User: How does this antibody Fv sit on its target, a stress-response A/B barrel domain-containing protein from Rubrobacteraceae?

Target: MVDHLVLFTVKGDARAEDVEDLLASLQGLKKEIPDVIDLSVGENFSERAQGYTHGLFARFRTVDDLRSYISHPEHLAVVEKLDALTTGRLVVDYDHEL

Starting design: VH: EVQLQESGPGLAKPSQTLSLTCSVTGSSITRGAWNWIRKFPGNKLEYMGYIRSGGITYYNPSLKSQISITRDTSKNHYYLQLNSVTTEDTATYYCARWLFYRRSFYVWGTGTTVTVSS VL: DIVLTQSPASLPVSLGQRATISCRASKSLLLDGNNILHWYQQKPGQPPKPLIYLASYLESGVPARFSGSGSGTDFTLNIHPVEEEDAATYYCQHFLEGQVTFGGGTKLEIK

Expert: All structures and outcomes here are computed, not measured. HC and LC mark the binder's heavy and light chains, each numbered sequentially, and residues without either label belong to the target.

In CDR-H3, HC Y101 lies against V19, E43, T53 and H54. HC F100 rests on E43 and F45, and both aromatics make backbone hydrogen bonds to E43. HC R97 forms a salt bridge with E20, HC R102 bonds to the A14 backbone, and HC Y106 touches A16. From CDR-H2, HC R52 leans on F45, while LC Y53, LC Y57 and LC S60 line the loop from G12 to R15.

User: What does LC E97N do?

Expert: The score is essentially unchanged. This CDR-L3 position only grazes E47 with either side chain, and removing a negative charge near that acid brings no evident gain. The starting design remains the parent sequence.

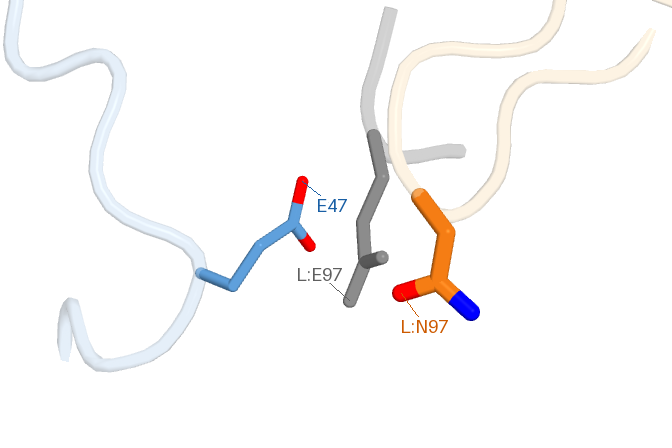
LC E97N near target E47, with the old side chain gray, the new one orange and target residues blue. In every panel, a dashed line is a polar contact in that particular model; the discussion ignores those that don't recur across predictions.

User: And HC Y101T?

Expert: The modelled interface deteriorates sharply, and the design has no reliable placement on the target. Threonine is probably too short to span the surface from V19 to H54 that the tyrosine ring covers. The swap is dropped.

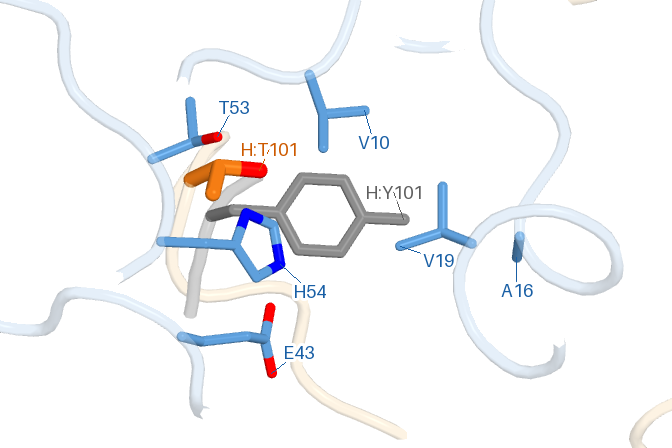
HC Y101T with target V10, A16, V19, E43, T53 and H54.

User: What about HC R52Y with LC Y53I?

Expert: This design is predicted to bind far more weakly. The parent sequence has HC R52 against F45 and the framework residue LC Y53 bonded to the G12 backbone, a bond isoleucine's side chain cannot make. The new pose is too uncertain to read, and either swap could be responsible. Neither is kept.

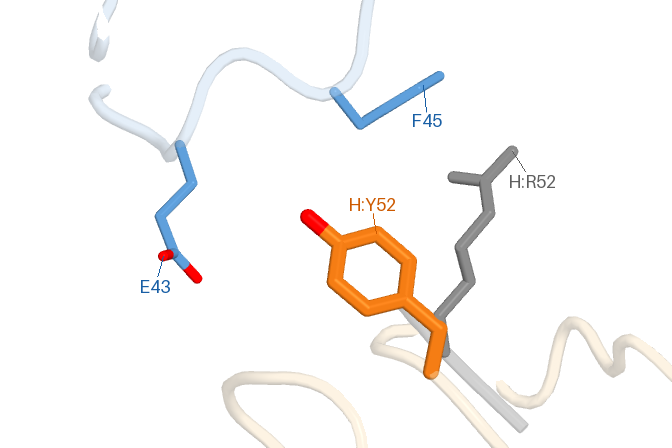
HC R52Y with target E43 and F45.

User: How does HC Y106P fare?

Expert: It is inferior by the score, with no dependable pose, and is discarded. Proline removes the ring that meets A16 and restricts the backbone, which may disturb the base of CDR-H3.

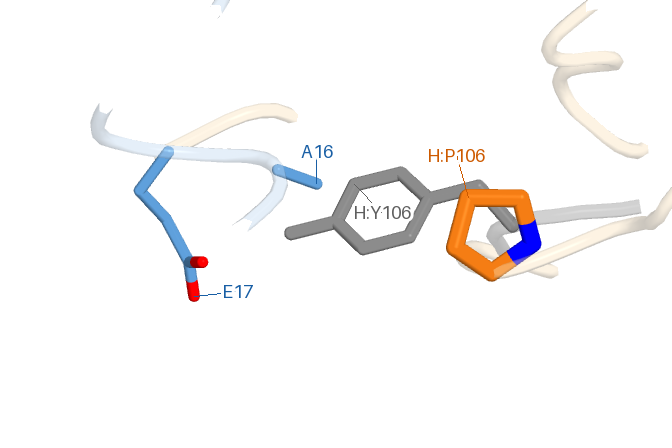
HC Y106P with target A16 and E17.

User: And HC Y106W?

Expert: The modelled interface improves. Tyrosine reaches only A16, whereas tryptophan lies against A16, E17 and E20 on the target's helix. Its broader ring plausibly covers the alanine and the nonpolar stems of both glutamates. This becomes the parent sequence.

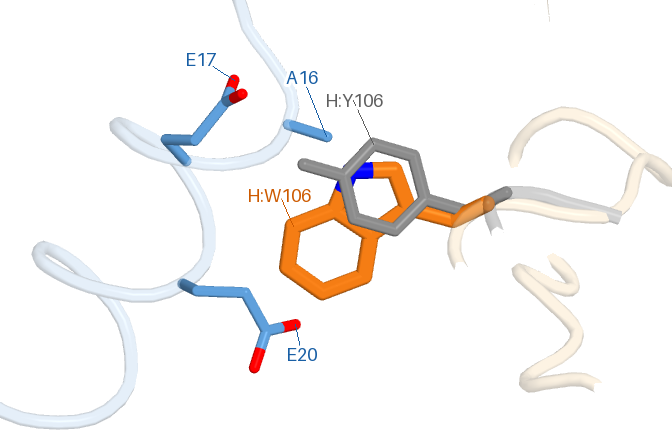
HC Y106W with target A16, E17 and E20.

User: What happens with HC Y101L, LC Y53R and LC Y57H?

Expert: Predicted binding is much weaker, and no trustworthy pose emerges. Three tyrosines go at once: HC Y101, whose contacts now include V10; LC Y53, bonded to the G12 and A14 backbones; and LC Y57, resting on G12 and D13. The loss cannot be assigned to any one, and the parent sequence stands.

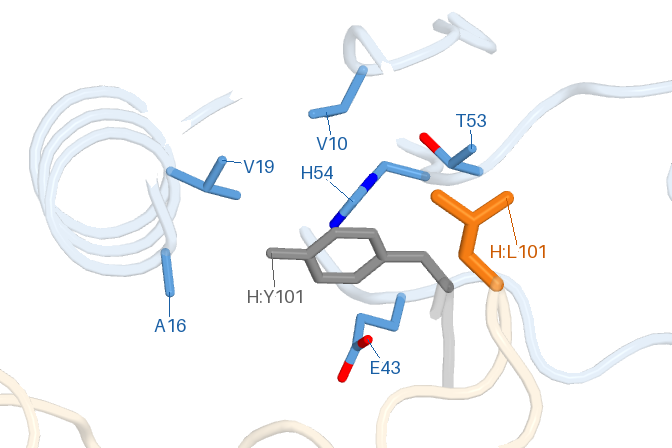
HC Y101L with target V10, A16, V19, E43, T53 and H54.

User: How about HC F100W with LC N34R?

Expert: The pair is predicted to bind more tightly. HC W100 keeps the phenylalanine's contacts with E43 and F45, including the backbone hydrogen bond. In CDR-L1, LC N34 has no lasting contact, but the longer arginine reaches the V10 backbone. LC D32 also settles against G51. The larger ring, the new bond or both may help, and both swaps join the parent sequence.

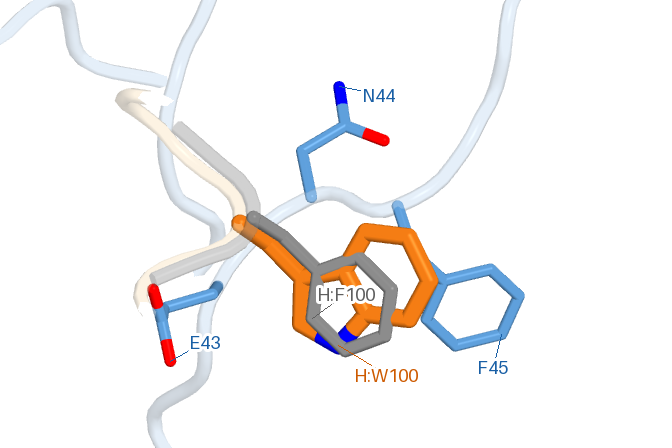
HC F100W with target E43, N44 and F45.

User: What does LC S60D do?

Expert: The modelled interface deteriorates. Serine hydrogen-bonds to R15, and aspartate forms a salt bridge with it, but LC Y53 loses its bond to the A14 backbone. The charge pair may not repay that loss or the cost of shedding water. Serine stays.

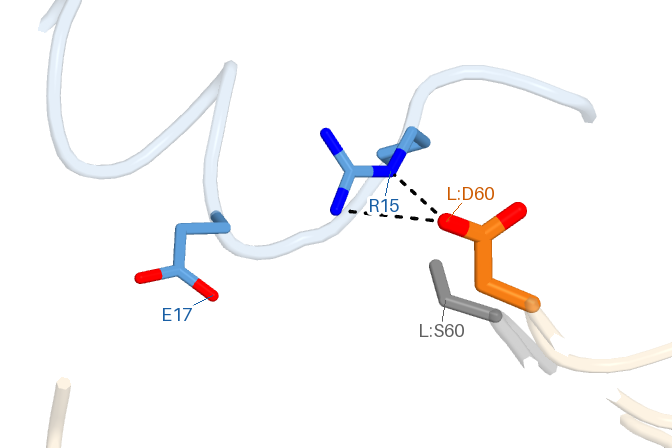
LC S60D with target R15 and E17.

User: And HC W98L, LC L30S and LC E97N together?

Expert: This design is superior by the score and becomes the parent sequence. LC N97 now makes a backbone hydrogen bond to E47. HC position 98 still only brushes E43, and LC position 30 has no persistent contact either way.

Elsewhere, HC R97 gains a salt bridge with E43, and HC R103 bonds to the F45 backbone and lies against E47. The backbone bonds from HC Y101 to E43 and from LC Y53 to A14 disappear. The loops may be settling differently, but no single swap earns the credit, and LC E97N alone is neutral in the starting design.

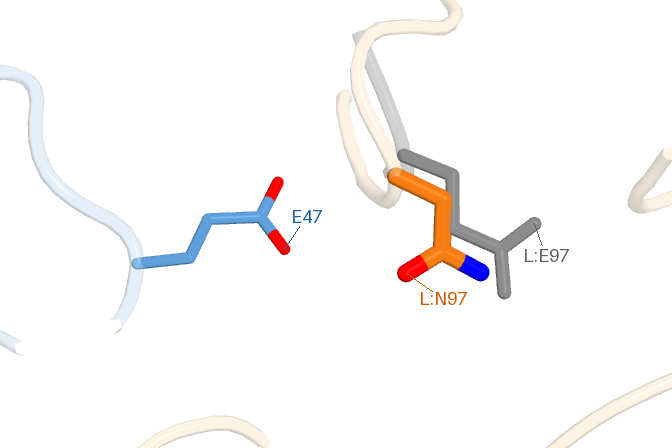
LC E97N with target E47.

User: What about HC G32H?

Expert: Predicted binding stays about the same. Glycine in CDR-H1 hardly meets E43, while histidine hydrogen-bonds to it, but HC R97 loses its salt bridge to that residue. One partner seems simply to replace another, and the swap is not kept.

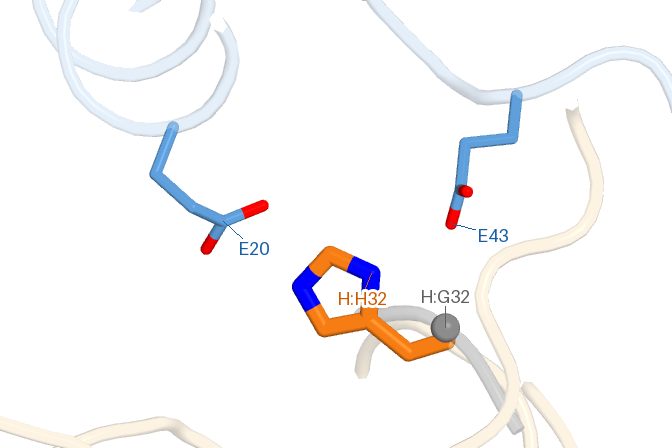
HC G32H with target E20 and E43.

User: How do HC Y101F, LC L96Y and LC N97P fare?

Expert: They are far inferior by the score. Phenylalanine keeps most of the tyrosine's contacts and regains the backbone bond to E43, though it no longer lies against that residue. LC P97 loses the bond to E47, as might be expected of a residue with no backbone NH, and LC position 96 stays marginal. HC R102 lets go of A14, and HC R103 of F45 and E47. The blame cannot be divided, and all three swaps are dropped.

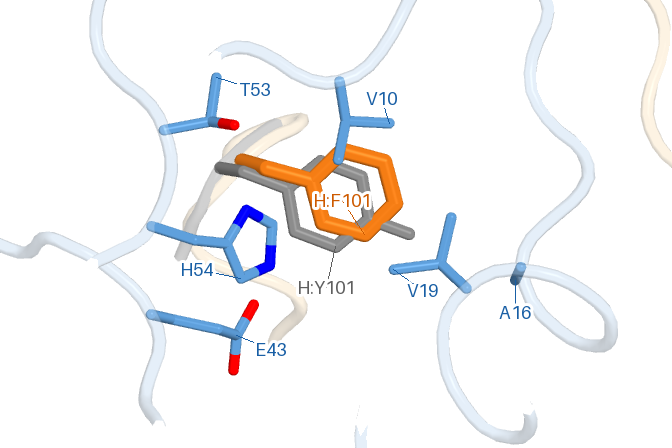
HC Y101F with target V10, A16, V19, E43, T53 and H54.

User: And HC W100F with HC W106R?

Expert: Weaker binding is predicted. HC F100 makes the same contacts as tryptophan. HC R106 keeps A16 and forms a salt bridge with E17, but gives up the ring's coverage of E17 and E20. HC Y101 regains its backbone bond to E43, while HC R97 loses its bridge there. Reduced aromatic surface at either position could explain the result, and both tryptophans stay.

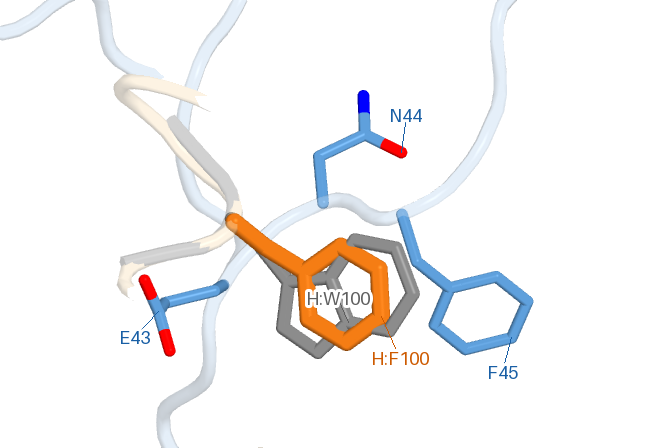
HC W100F with target E43, N44 and F45.

User: What do HC R31T and LC D32E do?

Expert: The modelled interface holds roughly level. HC position 31 loses only a faint contact with V41. LC D32 bonds to the Q50 and G51 backbones and nestles against both; glutamate extends the bonding to A49 but loses that close fit. LC R34 also loses its bond to V10. Gains and losses may cancel, and the parent sequence is unchanged.

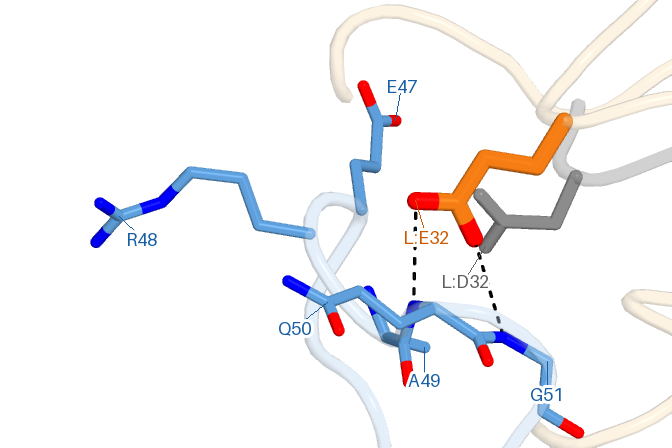
LC D32E with target E47, R48, A49, Q50 and G51.

User: What about HC Y101L, LC R34T and LC L96F?

Expert: The modelled interface deteriorates badly. Leucine retains only V10 and T53, leaving V19, E43 and H54 uncovered. LC T34 no longer reaches the V10 backbone, and LC F96 merely skims E47, as the original leucine does. HC R103 loses F45 and E47, and LC L31 loses its contact with E47. Either of the first two swaps is a plausible cause, though neither is isolated. None is kept.

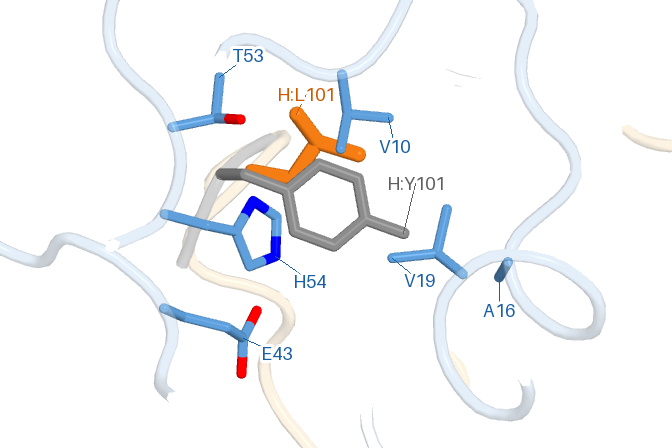
HC Y101L with target V10, A16, V19, E43, T53 and H54.

User: And LC R34Y alone?

Expert: It is predicted to bind much more weakly, so arginine stays. Tyrosine gives up the V10 backbone bond and only grazes G12. HC R102 loses its bond to A14, although HC Y101 recovers its backbone bond to E43. Arginine's reach and charge probably suit this spot better than a rigid ring. The V10 bond is unlikely to be the whole reason, since the design with HC R31T and LC D32E loses it at little cost.

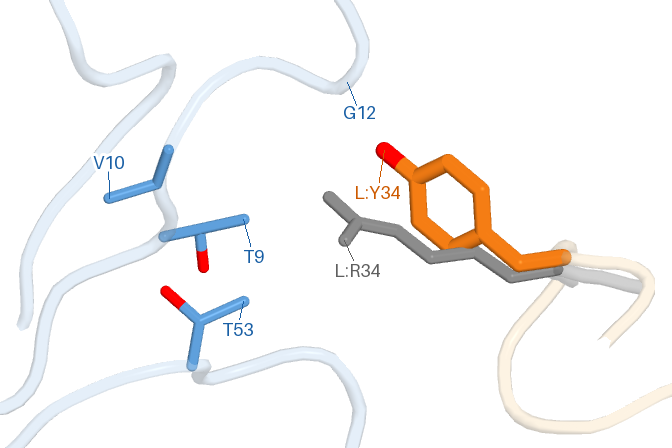
LC R34Y with target T9, V10, G12 and T53.

User: How do HC Y101F, LC D32E and LC Y57W turn out?

Expert: By the score, this design is far inferior. HC F101 again stops lying against E43. LC E32 keeps the Q50 and G51 backbone bonds but fits closely only against Q50, and LC R34 loses V10. LC W57 covers G12 and D13 as tyrosine does. Both designs with HC F101 fare poorly, which suggests the tyrosine hydroxyl matters, but each carries other swaps. The parent sequence stands.

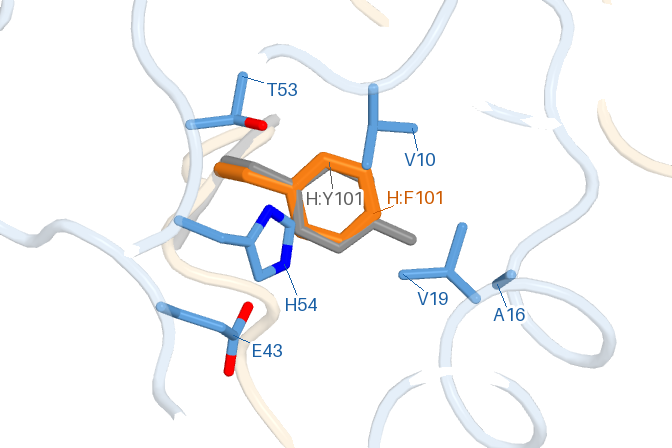
HC Y101F with target V10, A16, V19, E43, T53 and H54.

User: Which design is best overall?

Expert: The one carrying HC W98L, HC F100W, HC Y106W, LC L30S, LC N34R and LC E97N. It is predicted to bind far more tightly than the starting design, with a confidently modelled interface.

Its sequences are: VH: EVQLQESGPGLAKPSQTLSLTCSVTGSSITRGAWNWIRKFPGNKLEYMGYIRSGGITYYNPSLKSQISITRDTSKNHYYLQLNSVTTEDTATYYCARLLWYRRSFWVWGTGTTVTVSS VL: DIVLTQSPASLPVSLGQRATISCRASKSLSLDGRNILHWYQQKPGQPPKPLIYLASYLESGVPARFSGSGSGTDFTLNIHPVEEEDAATYYCQHFLNGQVTFGGGTKLEIK

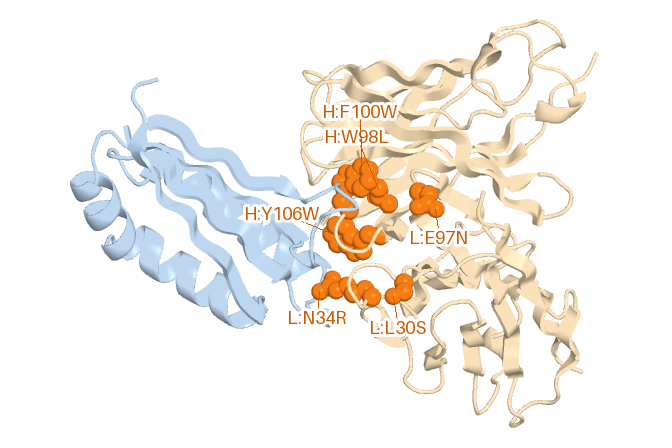
The whole final complex, with the target pale blue, the binder pale orange and side chains that differ from the start as orange spheres.

User: So what does this target want from a binder?

Expert: The predictions favor an aromatic CDR-H3 flanked by arginines. HC Y101 covers V10, V19, E43, T53 and H54, and every design replacing it fares far worse, though only threonine is tested alone. A broad ring at HC position 106, best as tryptophan, suits the helix at A16, E17 and E20. HC position 100 supplies a ring against E43 and F45, with tryptophan's own advantage unproven. HC R97 pairs with E20 and E43, and HC R103 with E47.

Around this core, the favored design bonds to the target's backbone through HC R102 at A14, LC R34 at V10, LC Y53 at G12, and LC D32 at Q50 and G51. It also keeps HC R52 against F45, LC Y57 against G12 and D13, and LC N97 bonded to E47.

The predictions argue against shrinking HC Y101, proline at HC position 106, tyrosine at LC position 34 and aspartate at LC position 60. A new hydrogen bond or salt bridge brings no predicted gain in the designs where it comes at the expense of existing contacts.